Student: The target is a cyanobacterial protein containing an L,D-transpeptidase catalytic domain: MEQRYPWQKQRLVFVTATVVSLLCGYLRPLVANPTPLITDPIVAPLRLEISLSRRQMVLYQGQTRLRTYPVAVGRPGWETPLGQFQIQEMIRDPAWKNPFNGSVIPGGHPRNPLGRRWIGFWSDGKNWIGLHGTPNPDSIGQAISHGCVRMHNRDIEELFEKVRPGMPVIVVR

The starting design is a 66-residue minibinder: MLKMAKKFTNEQLNELFEKFLKEKYGMTYEDVLEKYMPLGGRMPEGTKRMKKEFEEFLEKEYKKQQ

How does it sit on the target?

Tutor: All structures and outcomes here are computed predictions, not measurements. Binder helix 2 lies against target Phe100, Ser103 and Arg111. Helix 3 sets Leu33 against target Trp96 and Pro113, and pairs Glu34 with target Arg150. The following loop reaches target Trp78 and His146, and helix 4 returns to target Pro99, Phe100 and Asn101.

Student: Does F17N with F54Y push affinity up or down?

Tutor: Down, by prediction, so the start remains our running best, the incumbent. Its Phe17, in helix 2, rests on target Phe100, and its Phe54, in helix 4, on target Asn101. The candidate cannot be placed reliably. Losing an aromatic partner for target Phe100 may hurt, but neither edit is isolated.

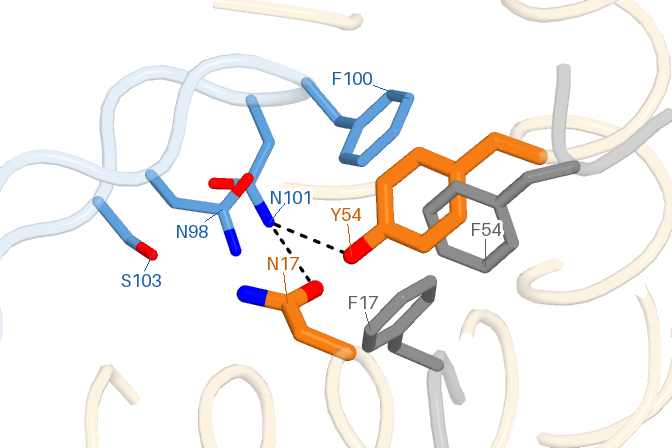
F17N and F54Y near target Phe100 and Asn101, with old side chains gray, new ones orange and target residues blue. Throughout, dashed lines are the polar contacts of just the one model drawn; the text follows the consensus of the predictions, so the two can differ.

Student: What affinity change is expected for E34N with K51R?

Tutor: A decrease. Binder Glu34 forms a salt bridge with target Arg150, while Lys51 in helix 4 hydrogen-bonds to the backbone of target Pro99. Neutral asparagine cannot keep that charge pairing, a plausible cost, though the candidate's binding arrangement is uncertain.

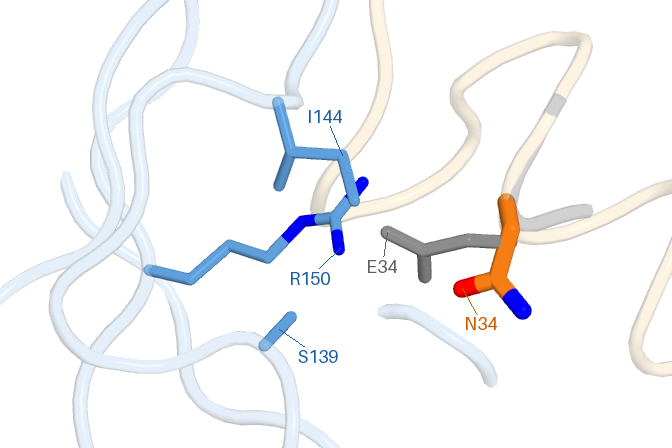
E34N, overlaid on the earlier design's pose, near target Ile144 and Arg150.

Student: Is the E18D candidate a better binder than the incumbent?

Tutor: Yes, it is predicted to be, and becomes the incumbent. The shorter acid in helix 2 keeps the salt bridge to target Arg111. Binder Glu30 loses its own bridge to that arginine, while binder Arg42 gains a hydrogen bond to the backbone of target Gly77. These mixed changes don't clearly explain the gain.

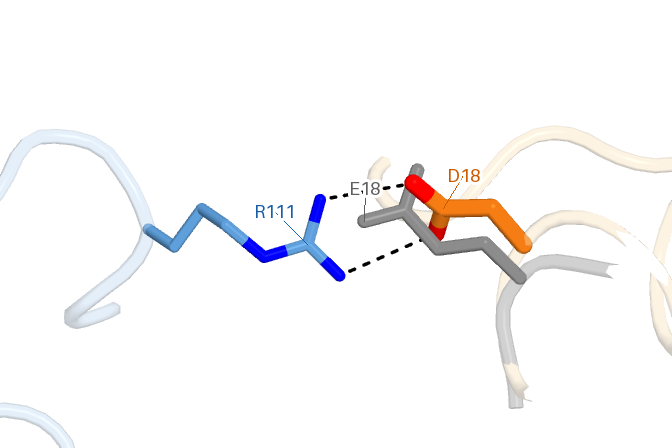
E18D beside target Arg111.

Student: Is binding diminished by M37A with G40L, in the loop?

Tutor: Yes, predicted binding is diminished. Binder Met37 lies against target Trp96, Pro99 and Phe100, whereas alanine only grazes target His146 and Arg150. Leu40 reaches target Leu114, His132 and Cys148, but lacks glycine's backbone hydrogen bond to target Trp128. Binder Glu34 also loses its salt bridge. Either edit could be responsible.

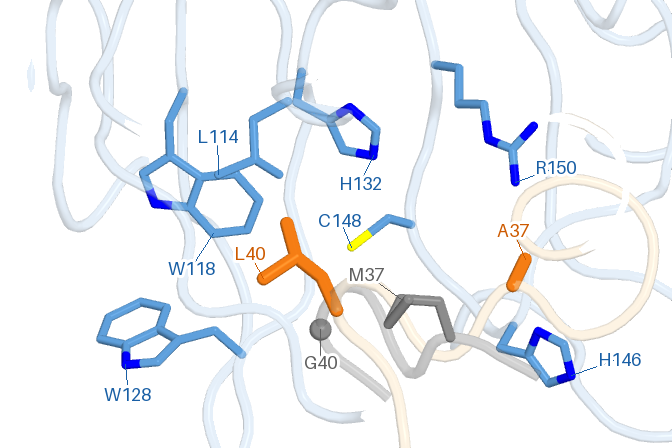
M37A and G40L among target Leu114, Trp128, His132 and His146.

Student: Does K51R alone favor binding or disfavor it?

Tutor: Neither, the prediction suggests, so Lys51 stays. Arginine keeps the contact with target Phe100 and adds a hydrogen bond to the backbone of target Pro99, without evident benefit. That points toward E34N as the liability in the earlier pair.

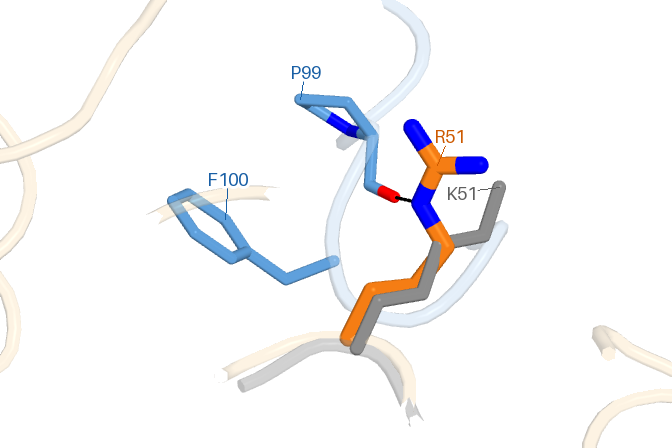
K51R beside target Pro99 and Phe100.

Student: Would E34V with R42H be expected to raise or lower binding?

Tutor: Lower it, most likely. Val34 touches target Ile144 but gives up the bridge to target Arg150. In the loop, His42 stays on target Trp78 and trades a hydrogen bond with target Gly77 for one with Asn127. Removing binder Glu34's charge is again a suspect, though not isolated.

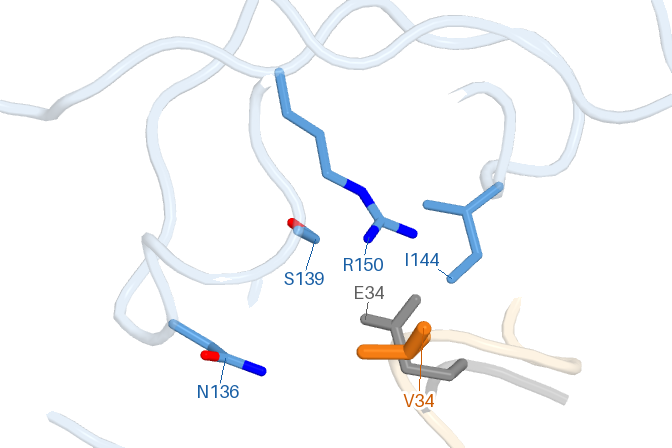
E34V near target Ile144 and Arg150.

Student: Which way does L33Y with R42K push affinity?

Tutor: Down, as modelled. In the incumbent, Leu33 sits against target Pro113, and Arg42 engages target Gly77 and Trp78. Tyrosine may be too bulky, or lysine a poor substitute for arginine's flat end; without a dependable pose, both are guesses.

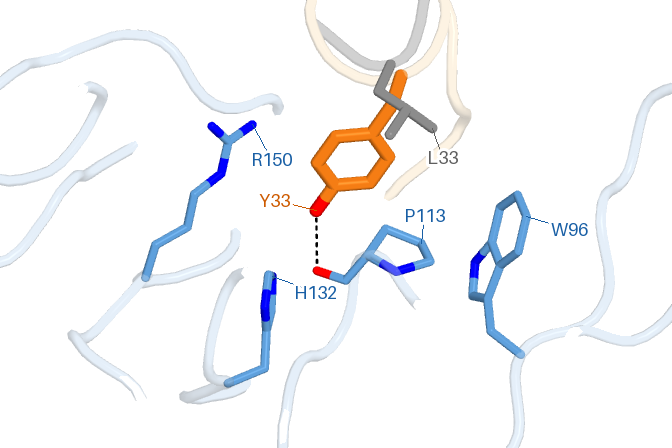
L33Y near target Trp96, Pro113 and His132.

Student: What change in affinity is expected from T47V?

Tutor: None to speak of, so Thr47 stays. Threonine and valine have similar branched shapes, and both meet target Phe100 from helix 4, suggesting the hydroxyl is dispensable.

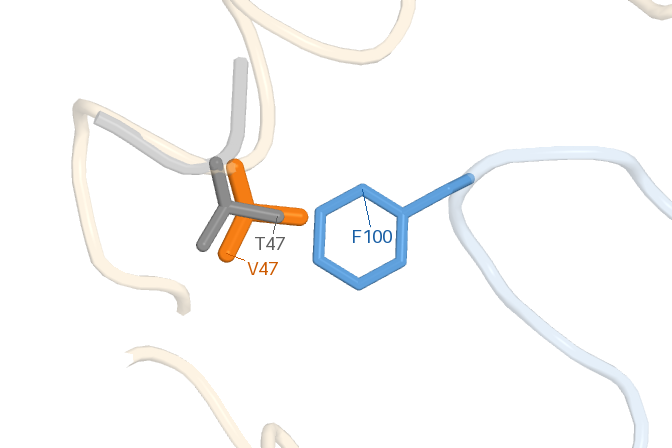
T47V beside target Phe100.

Student: Does K51Y make a better binder than the incumbent?

Tutor: No, a poorer one is predicted. Binder Lys51 lies along target Phe100, and the tyrosine candidate has no trustworthy placement. Since arginine is tolerated, flexibility or positive charge may matter here.

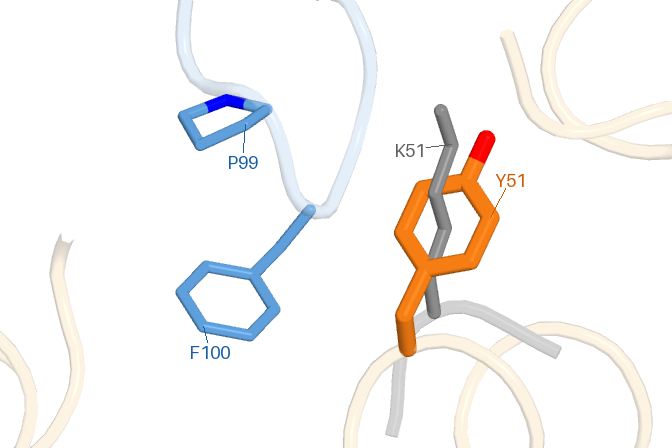
K51Y beside target Pro99 and Phe100.

Student: Does L2R with L13F diminish binding?

Tutor: No, computed binding is about level, and the incumbent stays. Leu2 in helix 1 only brushes target Gly102, and arginine finds no lasting partner. Phe13 in helix 2 covers target Asn101 and Ser103 as leucine does, so the ring seems to add little.

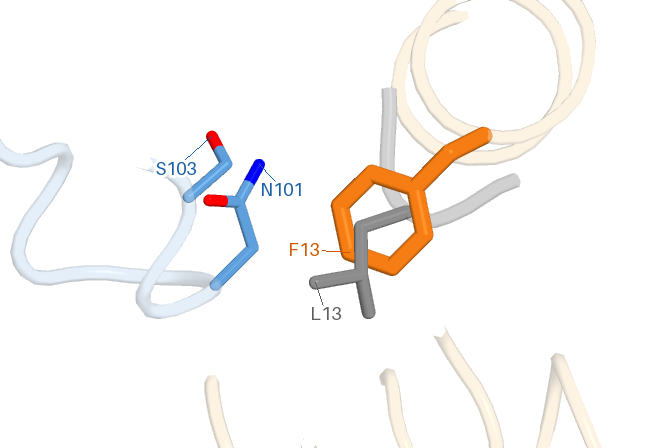
L13F beside target Asn101 and Ser103.

Student: Does M50I with K51R favor or disfavor binding?

Tutor: It favors predicted binding, and both edits are carried forward. Ile50 in helix 4 keeps methionine's contact with target Phe100, while Arg51 only skims target Pro99 and Phe100. Binder Tyr36 also settles against that ring. Since K51R alone is neutral, the stiffer, branched isoleucine probably contributes, alone or together with arginine.

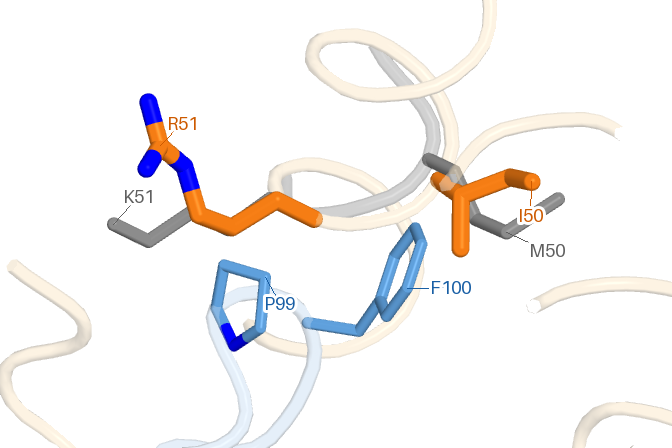
M50I and K51R beside target Pro99 and Phe100.

Student: Should D18E with G41Y raise or lower binding?

Tutor: Lower it, by prediction. Glu18 still pairs with target Arg111, and Tyr41 in the loop gains contacts with target Glu79, Trp122 and Ile129. However, binder Tyr29 loses its hydrogen bond to the backbone of target Arg111. Undoing a favorable edit, or losing glycine's flexibility, may outweigh the added packing.

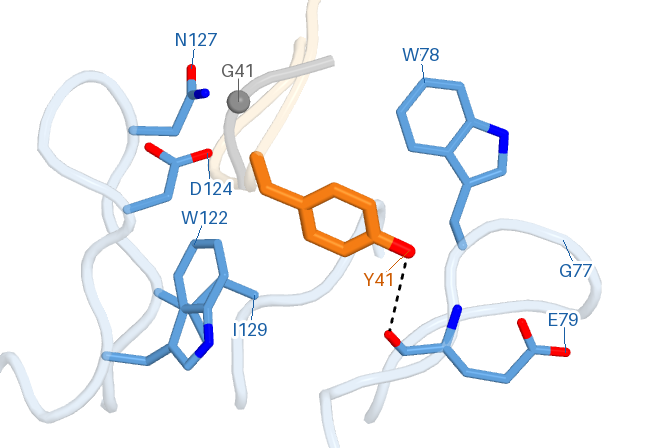
G41Y among target Glu79, Trp122, Asn127 and Ile129.

Student: Does affinity go up or down with N10D and E55Y?

Tutor: Up, as computed, giving a new incumbent. In helix 4, Glu55 has no stable partner, whereas Tyr55 lies against target Asn101 and hydrogen-bonds to its backbone. Asp10 in helix 2 stays on target Ser103 but drops a hydrogen bond to target Val104. The tyrosine contacts are a plausible explanation, but the gain belongs to the pair.

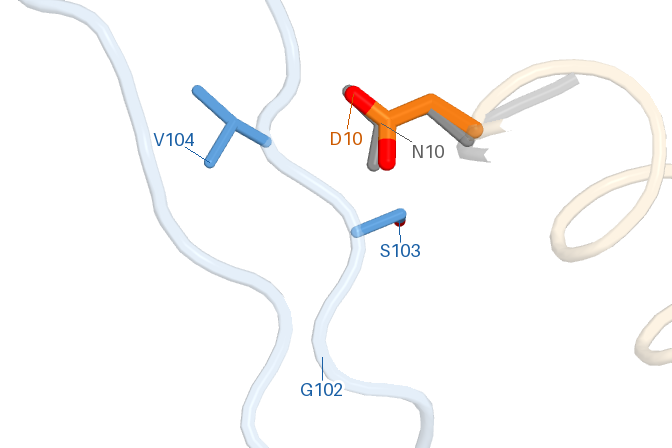
N10D near target Gly102, Ser103 and Val104.

Student: What is the expected affinity change for F17G with T47D?

Tutor: A large decrease, with no reliable pose. Binder Phe17 and Thr47 both border target Phe100. Glycine removes a side chain and aspartate puts charge beside the ring, so together they probably dismantle its nonpolar surroundings.

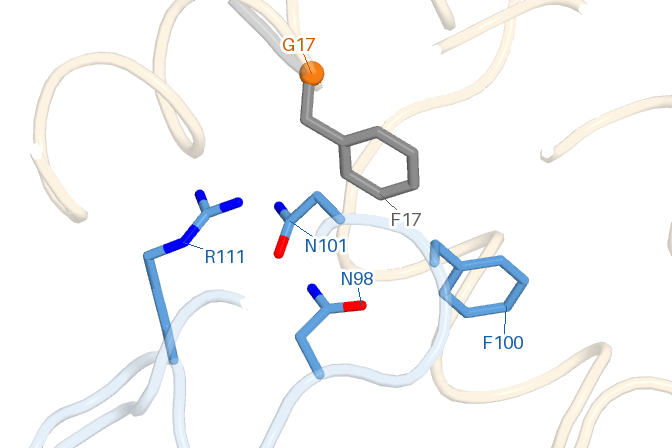
F17G, overlaid on the earlier design's pose, near target Phe100 and Asn101.

Student: Is the candidate with P38V and P44V a better binder?

Tutor: No, it is predicted to be far poorer. Binder Pro38 meets target Pro99, and binder Pro44 meets target Trp78 and His146. The candidate's placement is unresolved, but prolines restrict the backbone, so these may hold the loop in a suitable shape.

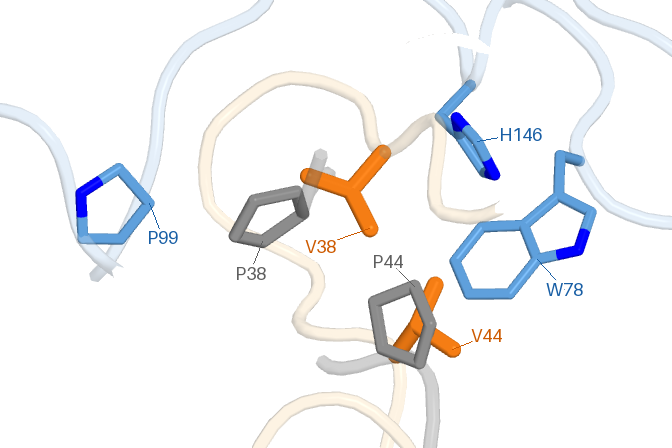
P38V and P44V, overlaid on the earlier design's pose, near target Trp78, Pro99 and His146.

Student: Is binding diminished with T47V and F54R?

Tutor: Yes, greatly, in the prediction. Val47 still meets target Phe100, and Arg54 target Asn101, but helix 2 loses packing on target Ser103 and a hydrogen bond to target Asn101. T47V is neutral in an earlier incumbent, so suspicion falls on exchanging Phe54's ring for a charge.

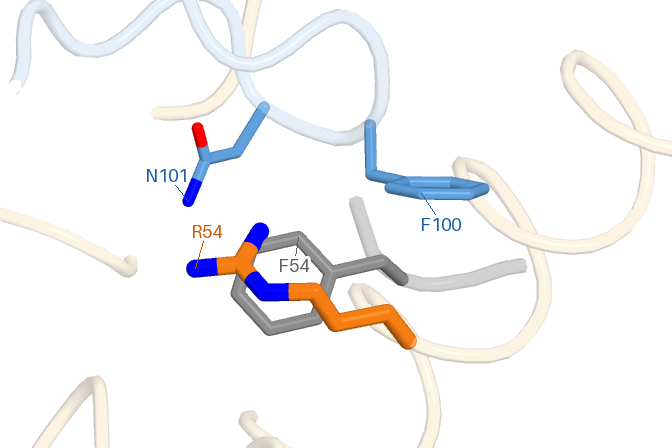
F54R beside target Phe100 and Asn101.

Student: Does M37A alone favor binding or disfavor it?

Tutor: It favors modelled binding and is kept. Binder Met37 here contacts target Trp96, Pro113 and His146; alanine rests on target Phe100 instead. Binder Leu39 now reaches target Trp96, and binder Gly41 makes a backbone hydrogen bond with target Trp128. A smaller side chain may let the loop settle. This implicates G40L in the earlier pair, although the background differs.

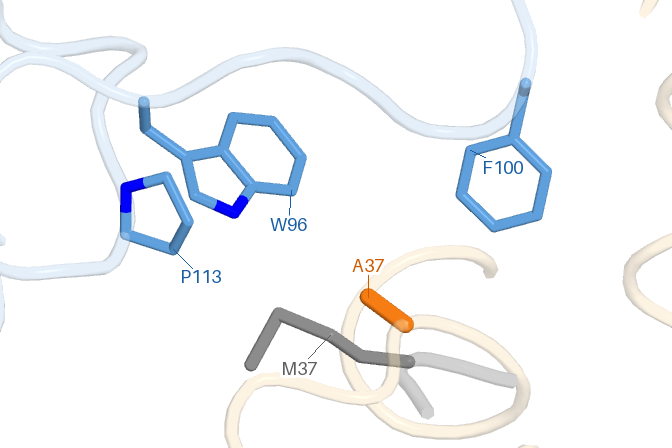
M37A near target Trp96, Phe100 and Pro113.

Student: Would N14D with L33I be expected to raise or lower binding?

Tutor: Raise it, most likely, and both are kept. Asp14 in helix 2 retains hydrogen bonds to target Asn101 and Ser103, and Ile33 retains packing against target Trp96 and Pro113. Binder Leu13's backbone gains a hydrogen bond to target Asn101. Such similar contacts don't reveal which edit helps.

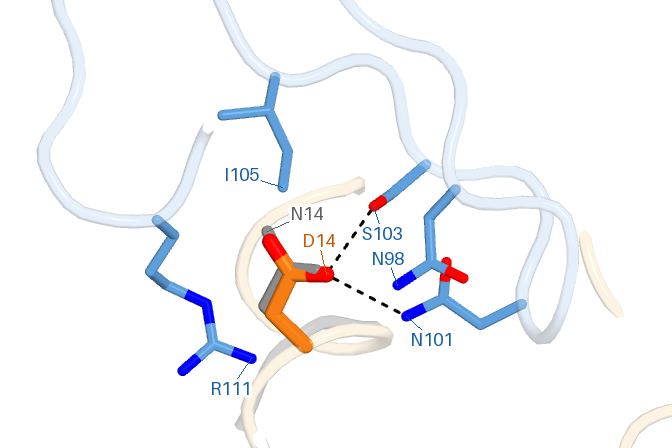
N14D near target Asn101, Ser103 and Arg111.

Student: Which design is best overall?

Tutor: This incumbent, predicted to bind far better than the start, with a confidently modelled interface. It carries N10D, N14D, E18D, L33I, M37A, M50I, K51R and E55Y: MLKMAKKFTDEQLDELFDKFLKEKYGMTYEDVIEKYAPLGGRMPEGTKRIRKEFYEFLEKEYKKQQ

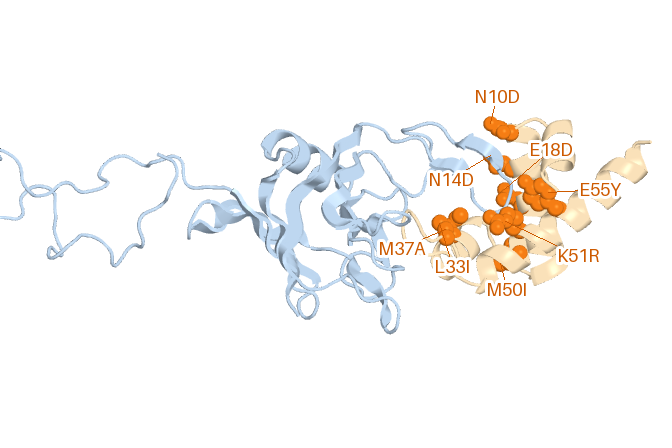
The final complex, with the target pale blue, the binder pale orange and side chains that differ from the start as orange spheres.

Student: What does this target want from a binder?

Tutor: The predictions favor a largely nonpolar enclosure for target Phe100, built from binder Phe17, Val32, Tyr36, a small Ala37, Ile50, and threonine or valine at 47, with lysine or arginine at 51. Target Asn101 suits aromatic neighbors at binder positions 54 and 55, and a hydrogen-bonding side chain at 14. Acids belong at binder 18, preferably aspartate, facing target Arg111, and at 34, facing target Arg75 and Arg150. A branched aliphatic residue at binder 33 covers target Trp96 and Pro113.

They disfavor tyrosine at binder 51. From paired edits, and so less certainly, they also disfavor charge at binder 47 or 54, removing Phe17 or Glu34, and replacing the loop's prolines, glycines or Arg42, even when a bulkier side chain reaches more of the target.